Q: The target is a bacterial lipoyl-binding domain-containing protein, with this sequence: MAAPSDRRYTRTHVWARRGDNGDVQVGLTHVPGTYLGEAVYVELPPLDAEVAIGEPVGLIESSSAVCEVVAPVSGIIVEINPAAEHSPETITADPYGEGWLLMVRPAAPAELDSLLTCEEYERLAG

The starting antibody Fv, numbered sequentially along each chain (H: heavy, L: light, target residues unprefixed), is: VH: QVQLLESGAELARPGASVKLSCKASGYIFTRYIMQWVRQRPGQGLEWIGAIIPKFGKPRYSQKFKGKATLTADTSSSTASMQLSSLASEDSAVYYCARWNQTDSYWGQGTSVTVSS VL: DIQMTQSPSSLSASLGGKVTITCKANQDVFELLAWYQHKPGKGPRLLIYYADELKSGISSRFSGSGSGRDYSFSISNLEPEDAATYYCLQNFMMLATFGGGTKLEIK

Computed backbone of the complex, before any changes:
């Protein structure tokens, strides 16, 4: 599964994509799924929580492994994917689409521009 | 500025339990994973487990499941580890640490001695 | 759990020399690998993170490289203060594993 070119990436295997209103959509890349398999449990921050870039803000758990979600940008949580709690398997089955995790209203929009491009991430992820 | 202050040395008998504490200061306690590591005399570092205080959900190395119990008290910014059913091989220095991919801060270590 | 095999377990080297230590994982850790220095009576000290990035304030005599399962760490122009035990650490997927360690003696 190739990393999409429409978003930015972290070295902790998280993607971040700016939407039309400037809010940042966040999800996992395909890499964590290679070790998690099917996700069965997720913990995400509540709405209106303040998060900082680099902070562990969530956990994705399978029967055999746990992945922390590290915030790719600083800001305020404005949306949580309702499917993540009800159908957590989508997180690993469709990580770049329906498996998105949360939306962040960025406190420092320039942080997104410092993240990896898809080409840089593909070289890192092998 | 980040400081992790561990509780004092413990002397215990086989079969007992001890609870080690790690008081954090200089950062927002709930925003970082707290790790626990041990080193037996003459041995390497062993990862025991970790807890994110915000979620209160610990994870353990397979070797330490059933041996260690990790908790976090966000009101006092204190992480704790209980070691149960102590045996001589549990004699070690135990560290708490706060690390991520780019930074690392360690407590001073707590010595646990198990003797009959 | 991910296994880390670190080699050698000990070595002895001369001042001004160079040493190389390796770690091999039993699965890809995607460069989420760090190198630590540990001296008796002190806490471990982070030297290198992301496999090849030098921590701020650490001498450029230390270096790291690698990808996939295979990682290397080197110390050049050895100084007496480099006598220590060195560890790799992977912390992919919130489950961490140290290598077995390498005790370095300086002659």
């Amino acid at each position: 599964m190739a990393a999409p070119s429409d978003r930015r990436y972290t070295r902790t295997h998280v993607w971040a994509r700016r939407g039309d209103n400037g809010d940042v959509q966040v999800g996992l890349t395909h890499v964590p799924g290679t070790y998690l398999g099917e996700a069965v449990y997720v913990e995400l921050p509540p709405l209106d929580a303040e998060v900082a870039i680099g902070e562990p803000v969530g956990l994705i758990e399978s029967s055999s492994a746990v992945c922390e979600v590290v915030a790719p940008v600083s800001g305020i949580i404005v949306e949580i994917n309702p499917a993540a709690e009800h159908s957590p398997e989508t997180i690993t089955a469709d990580p770049y689409g329906e498996g998105w995790l949360l939306m962040v209203r960025p406190a420092a929009p320039a942080e997104l521009d410092s993240l990896l491009t898809c080409e840089e991430y593909e070289r890192l992820a092998g | 500025q980040v400081q992790l202050l561990e509780s004092g040395a413990e002397l215990a008998r086989p079969g007992a339990s001890v609870k080690l504490s790690c008081k954090a200061s200089g950062y927002i306690f709930t925003r970082y994973i707290m790790q626990w590591v041990r080193q037996r005399p003459g041995q390497g570092l062993e990862w025991i487990g970790a807890i994110i205080p915000k979620f209160g959900k610990p994870r353990y190395s397979q070797k330490f499941k059933g041996k260690a119990t990790l908790t976090a008290d966000t009101s006092s910014s204190t992480a704790s580890m209980q070691l149960s059913s102590l045996a001589s091989e549990d004699s070690a220095v135990y560290y708490c640490a706060r690390w991520n991919q780019t930074d690392s801060y360690w407590g001073q270590g707590t010595s646990v001695t198990v003797s009959s | 759990d991910i296994q880390m095999t670190q080699s050698p377990s000990s070595l002895s080297a001369s001042l001004g020399g160079k040493v190389t230590i390796t770690c091999k994982a039993n699965q890809d850790v995607f460069e989420l690998l760090a190198w630590y220095q540990h001296k008796p009576g002190k806490g471990p000290r982070l030297l290198i993170y992301y496999a090849d990035e030098l921590k701020s304030g650490i001498s450029s005599r230390f270096s790291g490289s690698g990808s996939g399962r295979d990682y290397s760490f080197s110390i050049s122009n050895l100084e007496p203060e480099d006598a220590a035990t060195y560890y790799c650490l992977q912390n992919f997927m919130m489950l961490a594993t140290f290598g077995g360690g390498t005790k370095l003696e300086i002659k």

A: Nothing here is measured: all structures and effects on binding are computed predictions.

Q: L:F30, in CDR-L1, rests against H13, V31, Y35 and A125. What does L:F30W do?

A: Predicted binding is about the same, so the starting design remains the baseline. Tryptophan keeps V31 and A125 and trades H13 and Y35 for a hydrogen bond to T34, while L:M94 gains a backbone hydrogen bond with V66. Gains and losses may cancel.

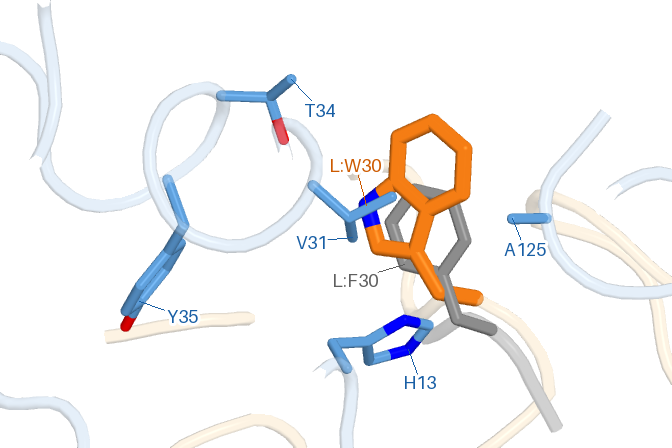
L:F30W near H13, V31, T34, Y35 and A125, with the old side chain gray, the new one orange and target residues blue. Dashes in these pictures mark polar contacts in a single prediction; the text counts only contacts that most of the models share.

Q: H:F55, in CDR-H2, lies on E43, V57, G58 and L59, while L:L32 grazes R11 and H13. How does H:F55Y with L:L32P fare?

A: The pair is predicted to impair binding greatly. Tyrosine holds only E43 and L59, proline has no steady contact, and salt bridges to E55, E61 and R11 disappear. A hydroxyl may suit the nonpolar patch poorly, or proline may distort CDR-L1.

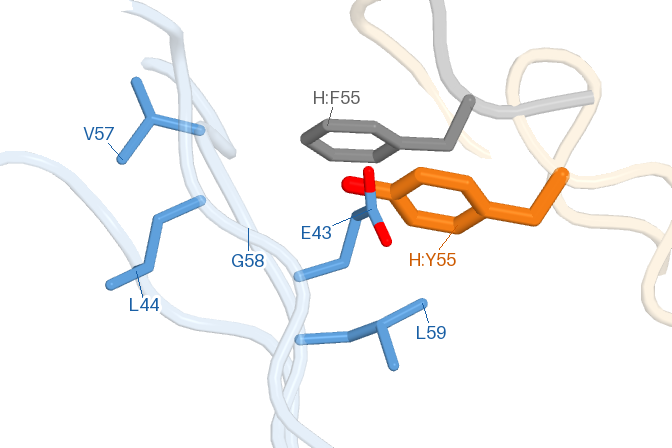
H:F55Y with target residues E43, L44, V57, G58 and L59.

Q: L:M94, in CDR-L3, brushes L59, V66 and E68. What about L:M94W?

A: This variant is expected to be a weaker binder. Tryptophan settles against V66 but L:M93 loses it, so the bulky ring may just displace its neighbor.

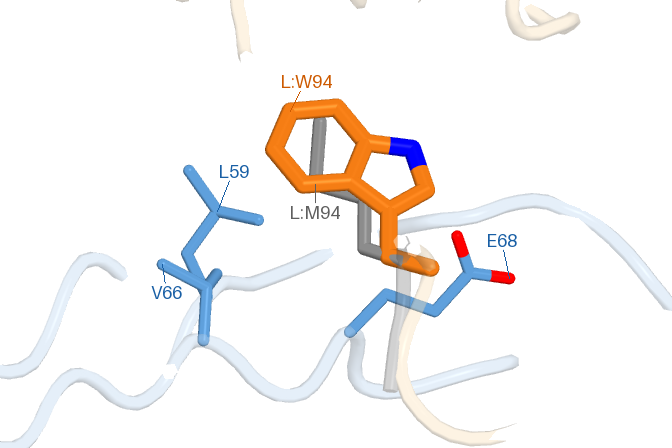
L:M94W with L59, V66 and E68.

Q: And L:L32F, at the leucine skimming R11 and H13?

A: It is predicted to impair binding severely. No reliable pose emerges, so contacts cannot explain it, though a rigid ring may not fit here.

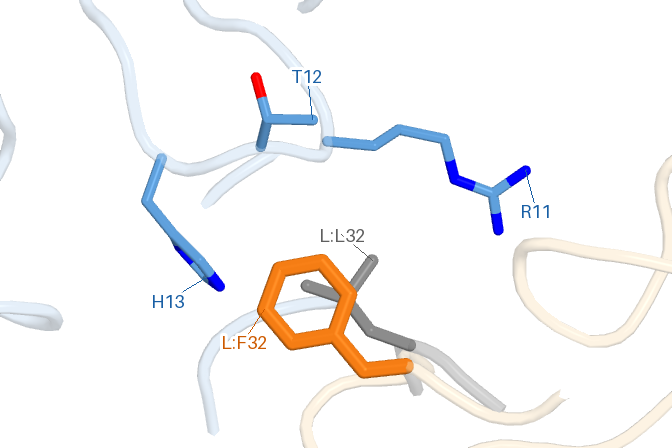
L:L32F with R11, T12 and H13.

Q: Suppose that leucine changes through L:L32Q, alongside L:L95M at a position without steady target contact?

A: Expected binding hardly moves, and the baseline stays. Glutamine lightly touches R11, T12 and H13, methionine grazes Y35, and L:M93 loses V66. L:32 seems to tolerate a flexible side chain near leucine's size.

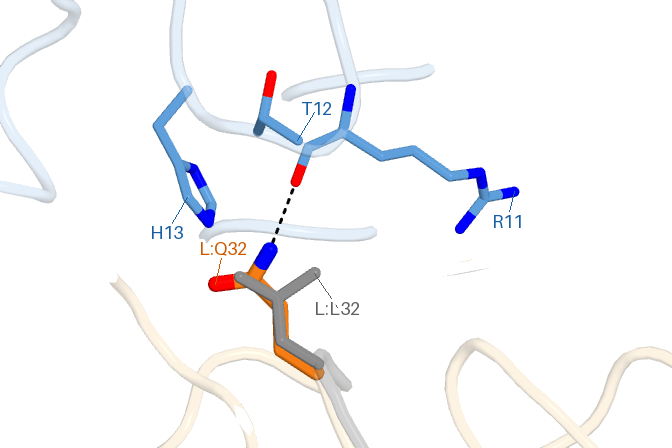
L:L32Q with R11, T12 and H13.

Q: L:E53, in CDR-L2, forms a salt bridge with R11. What follows from L:E53N?

A: The change is predicted to improve binding and enters the baseline. Asparagine only brushes R11, and L:M93 loses V66, so the contacts do not explain the gain. Perhaps, with L:E31 already pairing with R11, a second acid adds little against this acidic target.

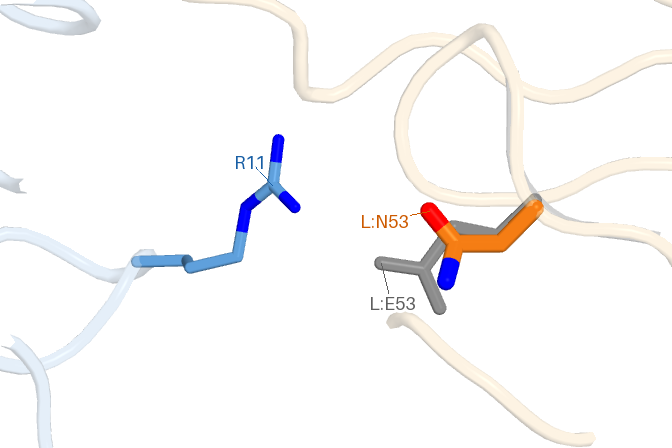
L:E53N with R11.

Q: In this baseline L:F30 contacts H13, V31 and A125. What is the effect of L:F30G?

A: A much weaker binder is expected. Glycine scarcely reaches H13 and Y35, and L:F92 loses V31. Removing the ring probably leaves a hydrophobic patch uncovered and the nearby phenylalanine unsupported.

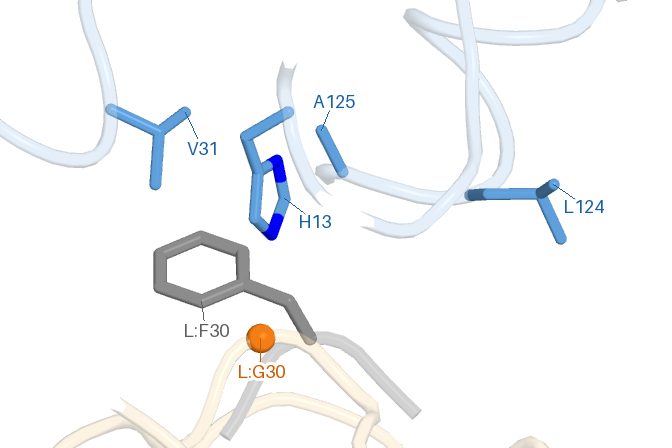
L:F30G with H13, V31, L124 and A125.

Q: L:N91, in CDR-L3, has no lasting contact with the target. What does L:N91H do?

A: It is expected to give a stronger binder, and is carried forward. Histidine makes no steady contact either, but H:Q101 now meets T12. The effect may be indirect, through the arrangement of neighboring loops.

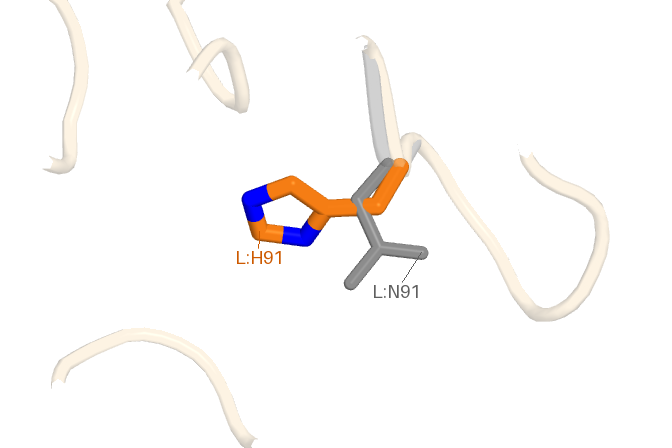
L:N91H, with no target residue close enough to draw.

Q: H:F55 now covers E43, V57 and G58, and L:F92 covers H13, V31 and Y35. How about H:F55S with L:F92L?

A: Together they are predicted to impair binding sharply. Serine just grazes E61, leucine keeps only Y35, and the pose shifts. New contacts form with P56 and R11, but CDR-H2 loses others with E55, L59 and V66. Both rings may be anchors, though their shares cannot be separated.

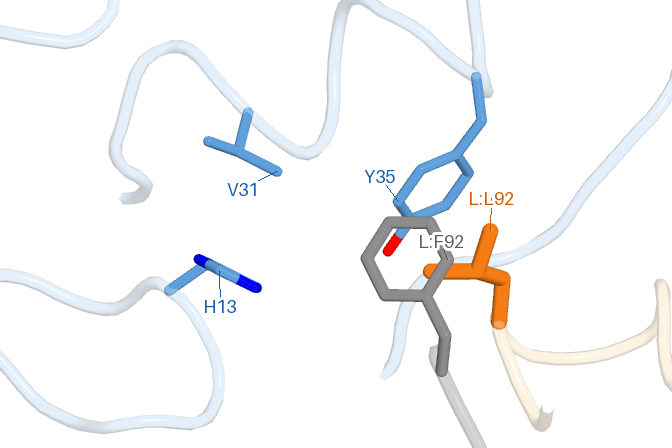
L:F92L with H13, V31 and Y35.

Q: H:I52 lightly touches P56 and L59, while L:E31 pairs with R11 and lies against L124. What comes of H:I52L with L:E31D?

A: This combination is expected to be a weaker binder. Leucine sits more firmly on P56 and L59, and aspartate keeps L124 but loses the salt bridge. The shorter acid may fall short of R11, although neither change is isolated.

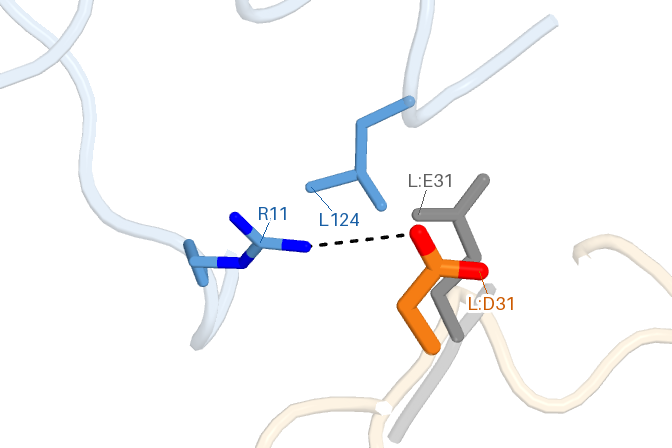
L:E31D with R11 and L124.

Q: What about L:F92Y alone, at the ring contacting H13, V31 and Y35?

A: The prediction is that it impairs binding greatly. Tyrosine retains H13 and Y35 but not V31, and L:F30 loses A125. There may be no room for a polar hydroxyl in this cluster.

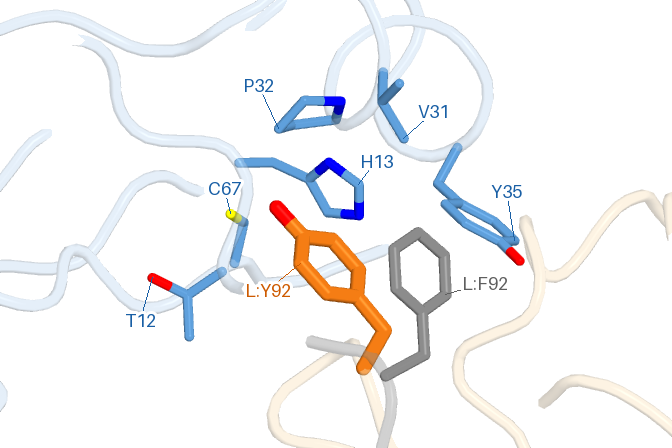
L:F92Y with T12, H13, V31, P32, Y35 and C67.

Q: And L:F30P, where phenylalanine spans H13, V31, Y35 and A125?

A: This variant is expected to bind far more weakly. Proline still meets H13, V31 and Y35 but misses A125, and L:F92 loses V31. Taken with glycine and tryptophan, this suggests the position needs a large aromatic surface.

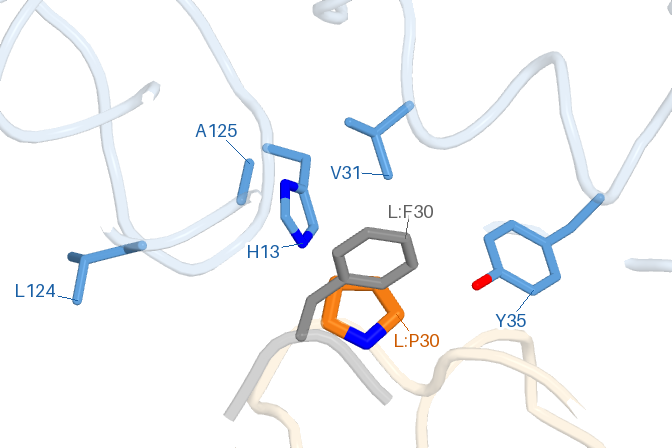
L:F30P with H13, V31, Y35, L124 and A125.

Q: H:R59, in CDR-H2, makes a salt bridge with E61 and leans on V66. What does H:R59D do?

A: It is predicted to impair binding heavily. The bridge goes and aspartate barely reaches V66. A short, negative side chain near E61 probably replaces attraction with repulsion.

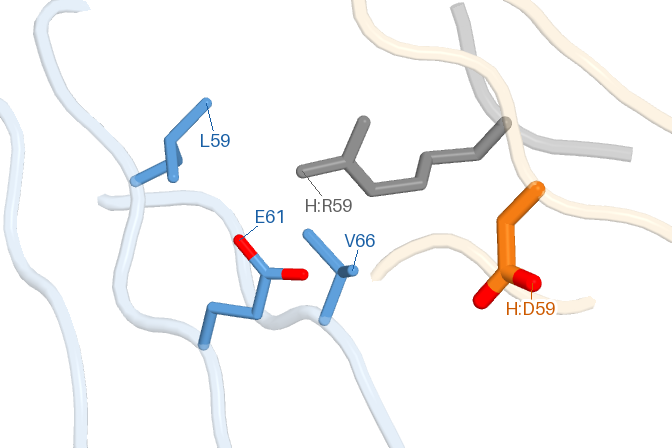
H:R59D with L59, E61 and V66.

Q: H:T30, in CDR-H1, makes no steady target contact. How does H:T30I fare?

A: A far weaker binder is expected. Isoleucine has no steady contact either, so the interface offers no explanation. Threonine might help maintain the loop's shape.

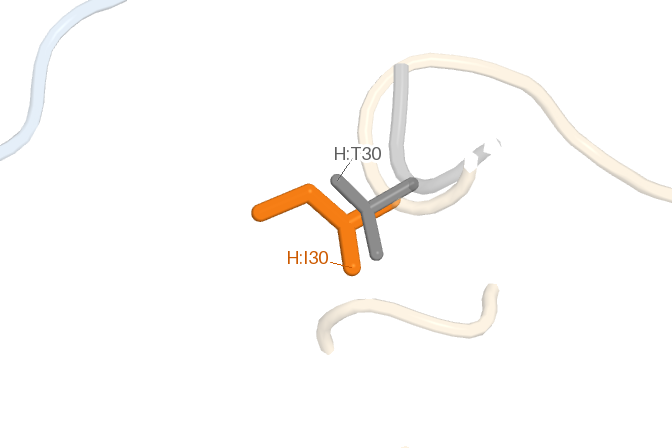
H:T30I, with no target residue close enough to draw.

Q: Neither H:P58 in CDR-H2 nor H:W99 in CDR-H3 touches the target consistently. What about H:P58A with H:W99Y?

A: The pair is predicted to improve binding, and both join the baseline. Neither new residue makes steady contact, but H:I52 gains packing on P56, H:K54 on E55 and H:F55 on L59. Meanwhile L:Q27 loses Y35, and L:F92 loses H13 and V31. CDR-H2 may seat better, though neither change can be credited alone.

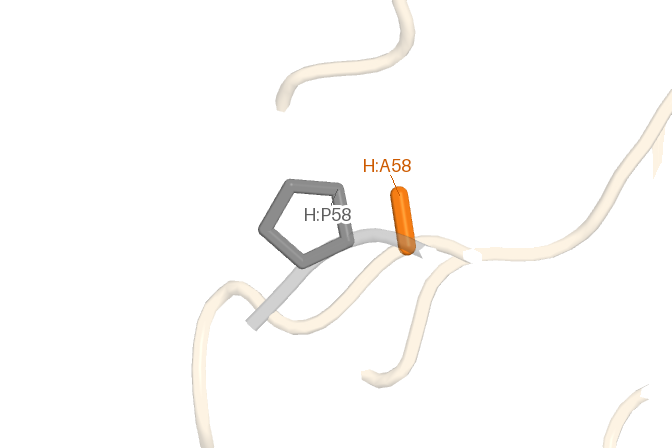
H:P58A, with no target residue close enough to draw.

Q: H:Y32 grazes P56, and L:M93 nestles among Y35, L36, V66 and C67. What happens with H:Y32L and L:M93H?

A: The result is expected to be a much weaker binder. Leucine still grazes P56. Histidine hydrogen-bonds to Y35 and contacts C67 and E68, but gives up L36 and V66, and other contacts with L59, V66 and H13 vanish. A polar ring may fill this greasy site less well than methionine, though H:Y32L could also contribute.

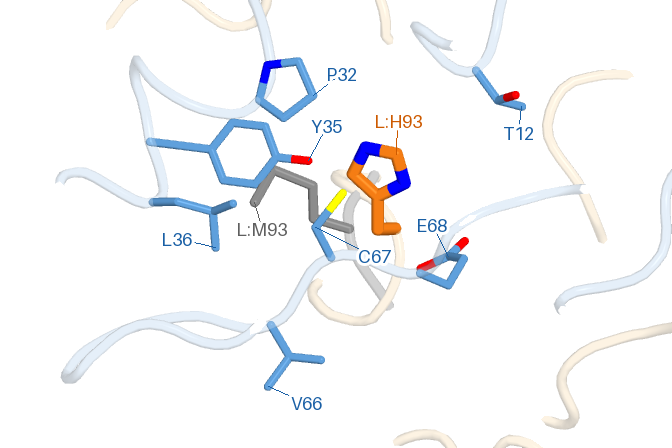
L:M93H with T12, P32, Y35, L36, V66, C67 and E68.

Q: Which design is best overall?

A: The one carrying L:E53N, L:N91H, H:P58A and H:W99Y. It has a confidently modelled interface and is expected to be a far stronger binder than the start.

Its sequence is: VH: QVQLLESGAELARPGASVKLSCKASGYIFTRYIMQWVRQRPGQGLEWIGAIIPKFGKARYSQKFKGKATLTADTSSSTASMQLSSLASEDSAVYYCARYNQTDSYWGQGTSVTVSS VL: DIQMTQSPSSLSASLGGKVTITCKANQDVFELLAWYQHKPGKGPRLLIYYADNLKSGISSRFSGSGSGRDYSFSISNLEPEDAATYYCLQHFMMLATFGGGTKLEIK

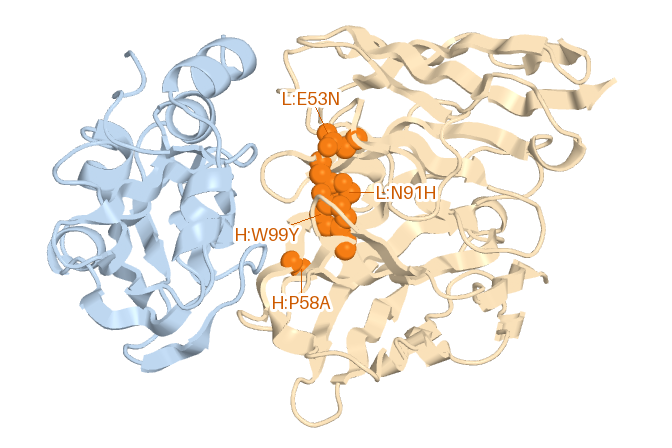
The whole final complex, target pale blue and binder pale orange, with side chains that differ from the start as orange spheres.

Q: What does this target want from a binder?

A: The predictions favor a large aromatic at L:30 over H13, V31, Y35 and A125, and phenylalanine at L:92 against Y35. With less certainty, since the evidence comes from paired changes, they favor methionine at L:93 among L36, V66 and C67, phenylalanine at H:55 over V57, G58 and L59, and glutamate at L:31 reaching R11.

Positive side chains suit the acidic edge: H:R31 and H:K54 pair with E55, H:K57 pairs with E61, and H:R59 lies on V66 nearby. The predicted gains come from positions with little or no final contact, including neutral asparagine at L:53.

The predictions argue against shrinking L:30, adding a hydroxyl at L:92, placing bulky rings at L:32 or L:94, putting an acid at H:59, and using isoleucine at H:30.